# Reshaping a nanobody against a MoaD/ThiS family protein

The target, a MoaD/ThiS family protein: MAEVRFLGAIRKAAGMATFGIDAASVEELLERLRRLMGAAFQEFVFQGEEIQRDVEVAVNGRRISFLGGPTSALSPFDQVTLSINGLRGFPGASSSADDADRYG

The starting nanobody, numbered sequentially rather than by an antibody scheme: EVQLVESGGGVVQPGGSLRLSCAASGFTVSDRGMYWYRQAAGIERELIASIFTSGNTDYVDSVKGRFTISRDNSENTMYLQMNSLRAEDTGLYYCATWGWTGTTWRRVWGQGTLVTVSS

The two are predicted to dock like this:
């Protein structure tokens, strides 16, 4: 079972610091997490079926962009961290400095 | 380029069965999680079944025991076997996977296939 650590503002939205979850990949973990957590967490971390653009996901301290992305494998006892890499949480003080194109 | 094409939808009586197919291109179906969603008229798409790279599966309660998600690597296709169909199963069925841009991820959708359960 992997352990999810909620950092910063995500910890507040989750109402807890950590959560144990069975998952063999980051994508499996996130799908299961979306179903198990409350509405405040869901609205803060997800935009519909997609993770919010400013949410950073790391496995054992390495961002999934340096691994296999959403399909990065997880082993038992892996630590998955969720954090915000921007200023979201300030009313009306958002920045659009990192627009990512969407294709498909 | 990742593409998904659903097929197998149709009109069926309550209690009947259908098998939906999701033909994938641009990736191997065993290398990513794949998902079935359904959308009834006037309602948001809902996730109903998942199959992950591990082979683990998840289902929403309303379809557990009636629907089975599977995949066939030789045909690069995911399936949804739907049994004991009910009127509330009527809707547009989408297959989906994750796309990865290197820094962000998003859901990649097929065009959908219509299932109508009516007597």
């Amino acid at each position: 079972m992997a352990e999810v650590r909620f950092l910063g503002a995500i910890r507040k939205a989750a109402g807890m610091a950590t959560f144990g979850i069975d998952a063999a990949s980051v994508e499996e973990l996130l799908e299961r997490l979306r179903r198990l957590m409350g509405a405040a967490f869901q609205e803060f971390v997800f935009q519909g079926e997609e993770i919010q653009r400013d949410v950073e996901v790391a496995v054992n301290g390495r961002r999934i962009s340096f691994l296999g992305g959403p399909t990065s494998a997880l082993s038992p006892f892996d630590q998955v961290t969720l954090s915000i890499n921007g200023l979201r949480g300030f009313p009306g003080a958002s920045s659009s400095a990192d627009d990512a194109d969407r294709y498909g | 380029e990742v593409q998904l094409v659903e097929s197998g939808g149709g009109v069926v009586q309550p209690g009947g069965s259908l098998r939906l197919s999701c033909a994938a291109s641009g990736f191997t179906v065993s290398d990513r999680g794949m998902y079935w969603y359904r959308q009834a008229a006037g309602i948001e798409r809902e996730l109903i079944a998942s199959i992950f790279t591990s082979g683990n599966t998840d289902y929403v309660d309303s379809v557990k025991g009636r629907f089975t998600i599977s995949r066939d690597n030789s045909e690069n296709t995911m399936y949804l076997q739907m049994n004991s169909l009910r009127a509330e199963d009527t809707g547009l069925y989408y297959c989906a996977t994750w796309g990865w841009t290197g820094t962000t991820w998003r859901r990649v959708w097929g065009q959908g296939t219509l299932v109508t359960v009516s007597s």

All structures and effects described here come from computation, not from experiment.

## Design 1: D31E+S54D

Binder D31 only grazes target T71, and binder S54 grazes target A24 and E28. What does D31E+S54D do?

Prediction: The pair is strongly deleterious, and no reliable binding mode emerges. An acid beside target E28 may be repelled, though the two changes cannot be separated. The starting design stays.

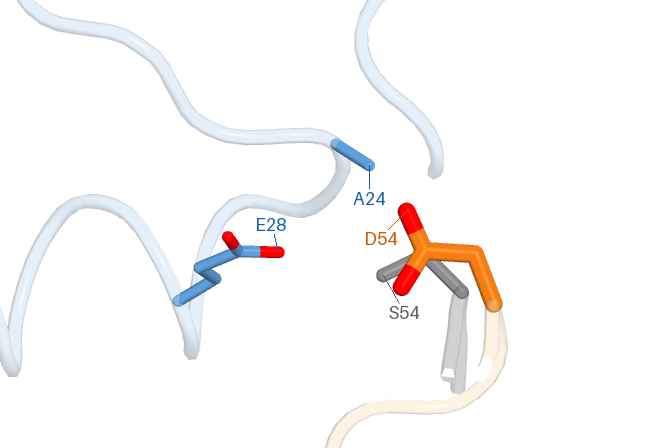
S54D overlaid on the earlier pose near target A24 and E28, with the old side chain gray, the new one orange and target residues blue. Each close-up shows one of several predicted models, with close polar atoms joined by dashes; the text follows the consensus of the predictions, so the two can differ.

## Design 2: S54K+W98F

Binder S54 lies near target E28, while W98 in CDR3 rests against target E27 and P70. How do the positive charge and smaller ring of S54K+W98F fare?

Prediction: Computed affinity falls sharply, and both changes are dropped. The nanobody cannot be placed with confidence, so contacts cannot show which change is responsible.

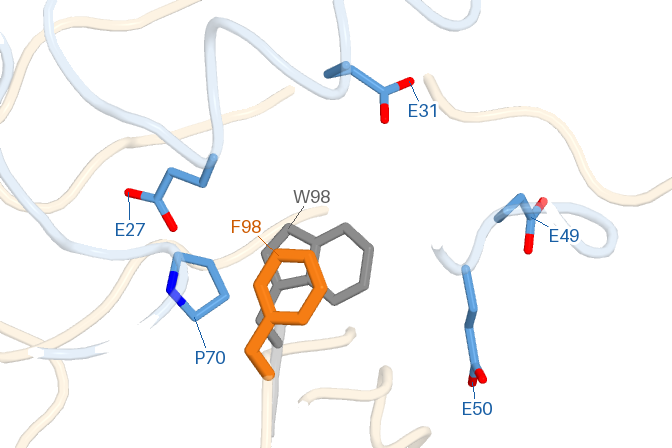
W98F with target E27, E31, E49, E50 and P70.

## Design 3: T53N+W98L

T53 in CDR2 brushes target S25 and E27, and binder W98 lies against target E27 and P70. What follows from T53N+W98L?

Prediction: The pair is beneficial and gives the best design so far. Binder L98 keeps both of tryptophan's partners, N53 brushes target S25 and T71, and binder D58 now packs against target R32. Leucine may fit this spot more comfortably than a bulky ring, but neither change is tested alone.

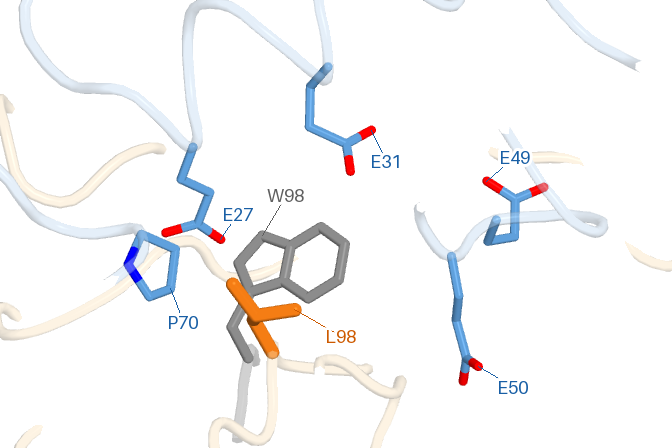
W98L with target E27, E31, E49, E50 and P70.

## Design 4: G33Q+D58E

The backbone of G33 in CDR1 hydrogen-bonds to target E27, and D58 in CDR2 forms a salt bridge with target R32. What happens when G33Q+D58E enlarges both?

Prediction: Modelled affinity drops steeply, with no dependable pose, and neither change is kept. There may be no room for a side chain at 33, or the longer acid may misalign the salt bridge.

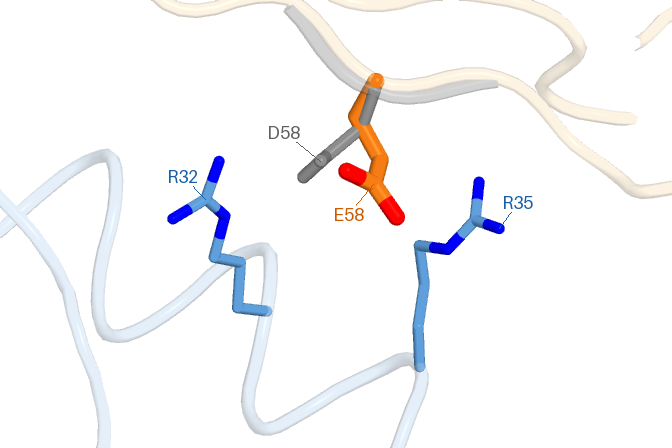
D58E overlaid on the earlier pose, with target R32 and R35.

## Design 5: G33Y+W105F

Binder G33 bonds to target E27 through its backbone, while W105 in CDR3 contacts the hydrophobic target residues L30, I51, I64 and P70. Where does G33Y+W105F lead?

Prediction: This design is strongly deleterious and is set aside, its placement unresolved. Both designs that replace G33 lose the pose, which suggests crowding there, although each carries a second change.

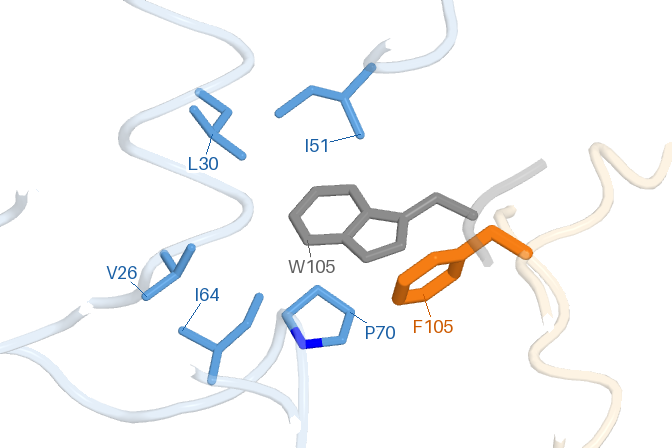
W105F overlaid on the earlier pose, with target V26, L30, I51, I64 and P70.

## Design 6: W105I

Binder W105 still covers target L30, I51, I64 and P70. What if W105I trades its rings for a branched aliphatic chain?

Prediction: Computed affinity rises, and W105I joins the best design so far. I105 retains only target I51 and P70. Elsewhere, binder R107 stops packing against target E49, and binder R106 approaches the like-charged target R53. These contacts do not explain the gain; perhaps a compact hydrophobic group settles onto the patch with less strain.

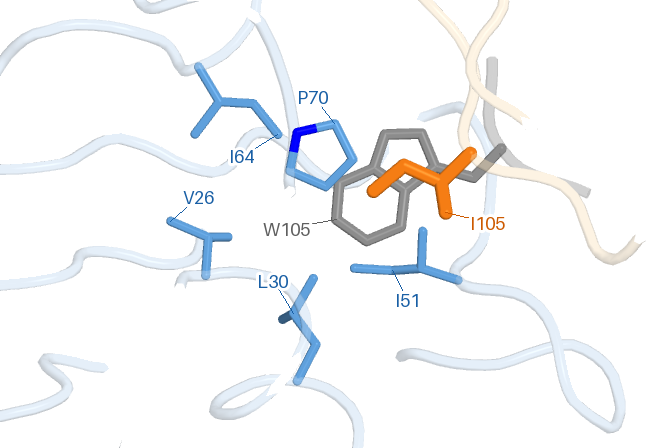
W105I with target V26, L30, I51, I64 and P70.

## Design 7: W100Y+R106H

In CDR3, W100 lies across target I64, S65, G69 and P70, while R106 forms a salt bridge with target E50 and sits near target R53. What is the effect of W100Y+R106H?

Prediction: The effect is highly deleterious, leaving no trustworthy pose, and the pair is discarded. Tyrosine may cover too little surface, and a mostly neutral histidine would probably give up the salt bridge.

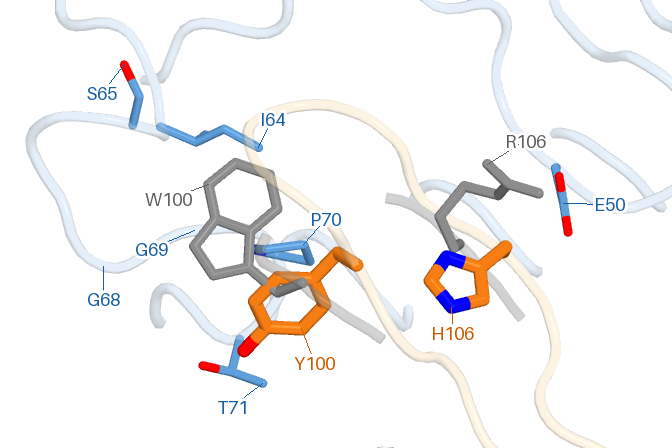
W100Y+R106H with target E50, I64, S65 and G68 through T71.

## Design 8: Y59Q

Y59 in CDR2 meets target R35 through a backbone hydrogen bond. Does Y59Q matter?

Prediction: The change is neutral and is not adopted. Q59 has no lasting target contact, and binder R106 is no longer close to target R53. The tyrosine and its hydrogen bond appear dispensable.

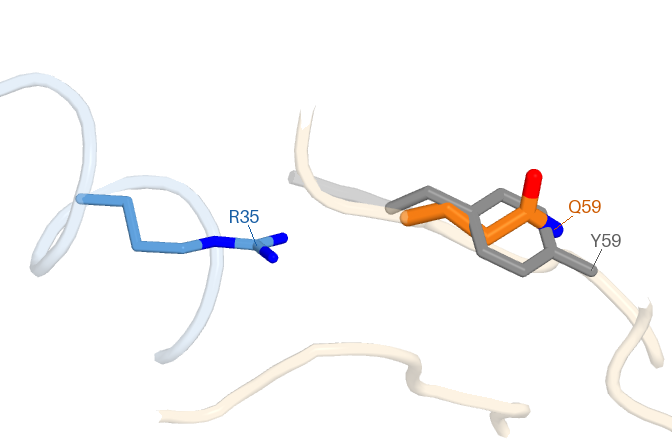
Y59Q with target R35.

## Design 9: W100S

Binder W100 spans target I64, S65, G69 and P70. How does the small polar side chain of W100S compare?

Prediction: Expected affinity falls a long way, so tryptophan stays. S100 makes no steady target contact, and binder R106 again parts from target R53. This single change points to W100 as an anchor, probably because its broad rings cover a glycine- and proline-containing surface that serine cannot reach.

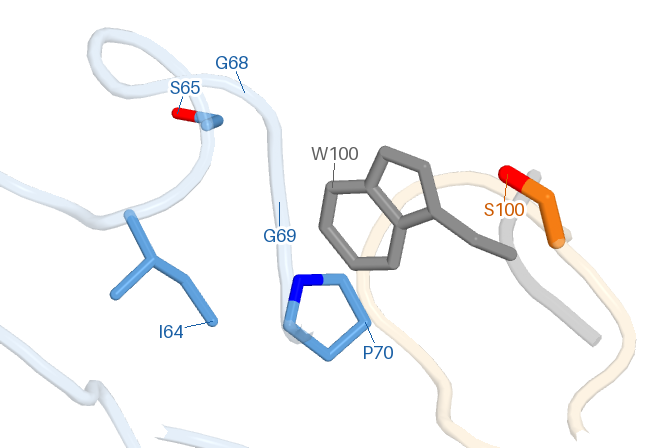
W100S with target I64, S65, G68, G69 and P70.

## Design 10: L98M+R107Y

Binder L98 touches target E27 and P70. R107 in CDR3 makes a salt bridge to target E31 and packs against target E50 with a backbone hydrogen bond, but lies near the positive target R34. How does L98M+R107Y balance out?

Prediction: The pair is deleterious and is left behind. M98 adds contact with target E31, while Y107 keeps target E50 and hydrogen-bonds to target E31 and R34. Binder D58 also gains a salt bridge to target R35, and binder W100 reaches target G68. Losing the salt bridge at 107 may outweigh all this, though methionine could share the blame.

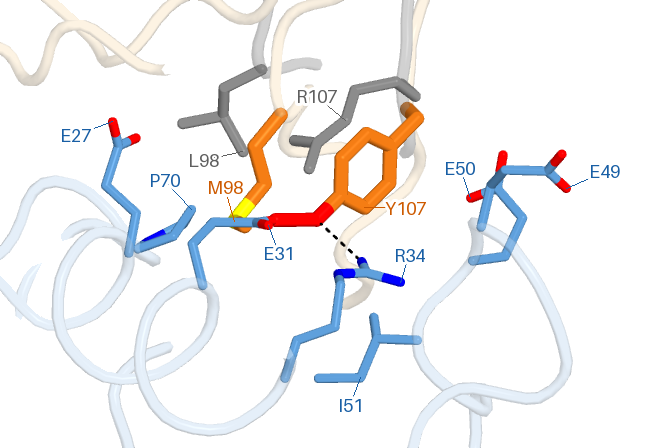
L98M+R107Y with target residues including E27, E31, R34, E50 and P70.

## Design 11: T57I+Y59Q

T57 in CDR2 only skims target R32, and binder Y59 has its backbone hydrogen bond with target R35. What comes of T57I+Y59Q?

Prediction: Modelled affinity rises, and both changes enter the best design so far. Neither new residue holds a target contact, and binder R106 leaves target R53, as with Y59Q alone. Since that change was neutral, T57I appears to make the difference, at least alongside Q59. The contacts do not reveal why.

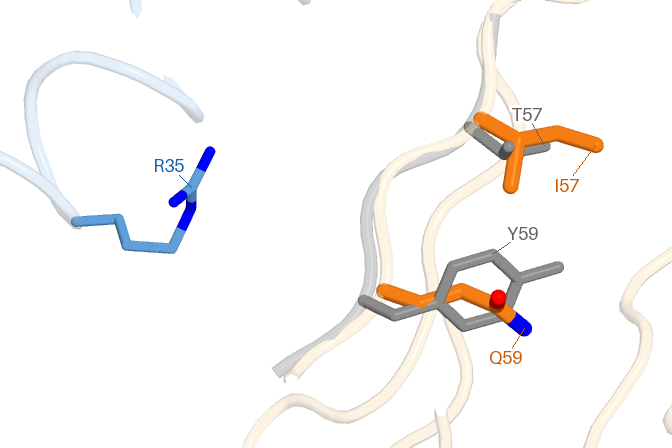
T57I+Y59Q with target R35.

## Design 12: D58Q+R107T

Binder D58 now forms salt bridges with target R32 and R35, while binder R107 pairs with target E31 and contacts E50. What happens when D58Q+R107T removes both charges?

Prediction: The result is severely deleterious, with no settled pose, so both charges are retained. Charge pairing with this target helix probably helps position the nanobody, though each residue's share is unknown.

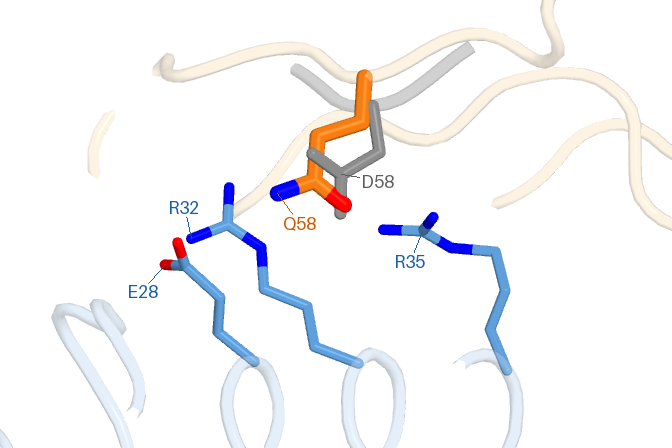
D58Q overlaid on the earlier pose, with target E28, R32 and R35.

## Design 13: L98F+T104L

In CDR3, L98 sits against target E27 and P70, and T104 against target R53. What does the added hydrophobic bulk of L98F+T104L bring?

Prediction: Computed affinity falls, and the pair is dropped. F98 adds target T71 to its contacts and L104 keeps target R53, so no lost contact explains the decline. A preference for leucine at 98 would fit every design varying that position, but none isolates it.

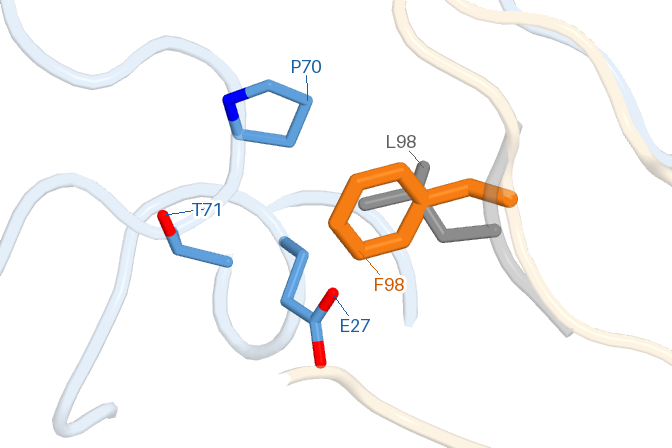
L98F with target E27, P70 and T71.

## Design 14: N56G+G102P

N56 in CDR2 packs against and hydrogen-bonds to target E28, while G102 in CDR3 just reaches target S65. How does the interface respond to N56G+G102P?

Prediction: Together the changes are deleterious, and neither is kept. G56 loses target E28, and P102 still only brushes target S65. Binder W100 exchanges target I64 and S65 for T71, while binder R106 gains packing against target E50. The cost may come from the missing hydrogen bond or from proline shifting the loop that carries W100.

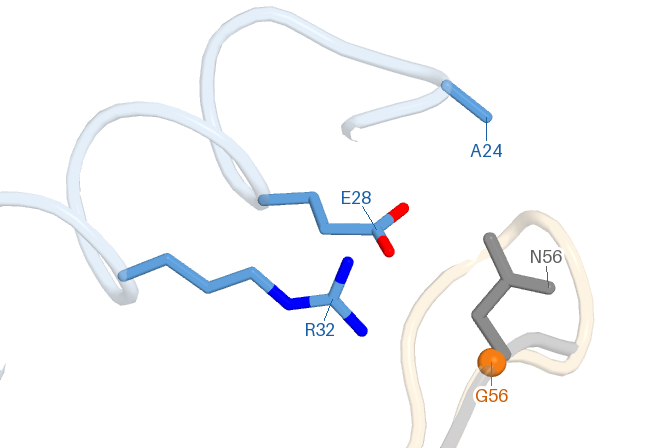
N56G with target A24, E28 and R32.

## Design 15: D31T+N56M

D31 in CDR1 lightly touches target T71, and binder N56 hydrogen-bonds to target E28. What should we expect of D31T+N56M?

Prediction: Modelled affinity falls heavily, no convincing pose remains, and the pair is rejected. Methionine cannot replace asparagine's side-chain hydrogen bond, a plausible cause, although D31T may contribute.

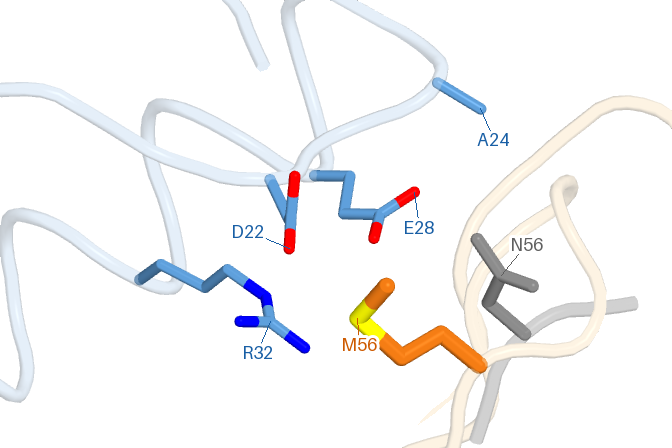
N56M with target D22, A24, E28 and R32.

## Design 16: N53H+D58N

Binder N53 skims target S25 and T71, while binder D58 pairs with target R32 and R35. What does N53H+D58N do?

Prediction: It is strongly deleterious, leaves the binding mode uncertain and is not carried forward. Asparagine keeps aspartate's shape without its charge, so lost salt bridges are a likely reason, though histidine could also crowd position 53.

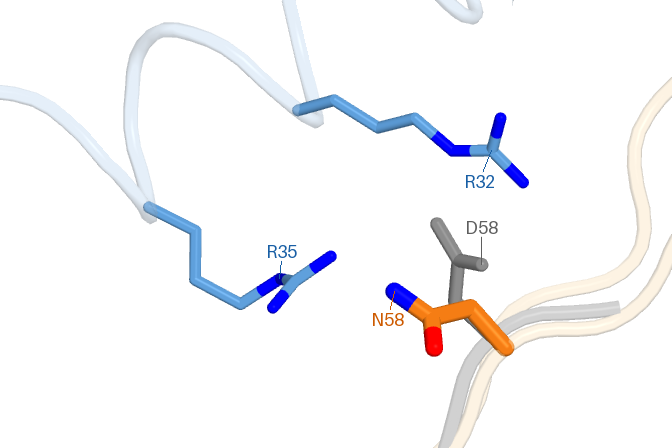
D58N overlaid on the earlier pose, with target R32 and R35.

## What this target wants from a binder

The overall best is design 11, which carries T53N+T57I+Y59Q+W98L+W105I. It has a confidently modelled interface and is predicted to bind far better than the start.

Its sequence: EVQLVESGGGVVQPGGSLRLSCAASGFTVSDRGMYWYRQAAGIERELIASIFNSGNIDQVDSVKGRFTISRDNSENTMYLQMNSLRAEDTGLYYCATLGWTGTTIRRVWGQGTLVTVSS

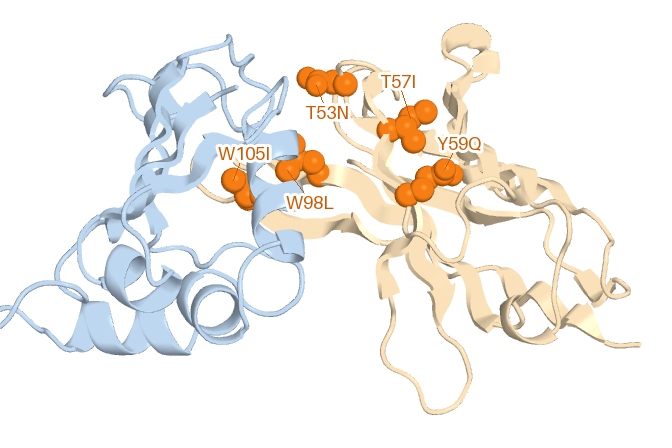
The final complex, with the target pale blue, the binder pale orange and side chains that differ from the start as orange spheres.

The predictions favor hydrophobic CDR3 side chains sized to their places around target P70. Single changes support a broad tryptophan at binder 100 and a compact isoleucine at 105, beside target I51. Paired changes suggest leucine at 98.

Along the target's charged helix, they favor complementary partners, though this evidence also comes from pairs: binder D58 for target R32 and R35, binder R107 for target E31, and a hydrogen-bonding N56 for target E28, which binder S54 also bonds to in the final model. Binder G33 seems best left small beside target E27. Isoleucine at binder 57 is favored alongside Q59, despite having no steady target contact.

The predictions argue against shrinking W100 and, less directly, against enlarging G33, charging position 54, or replacing N56, D58 or R107. Extra contacts alone are a poor guide here, since designs that add them can still lose predicted affinity.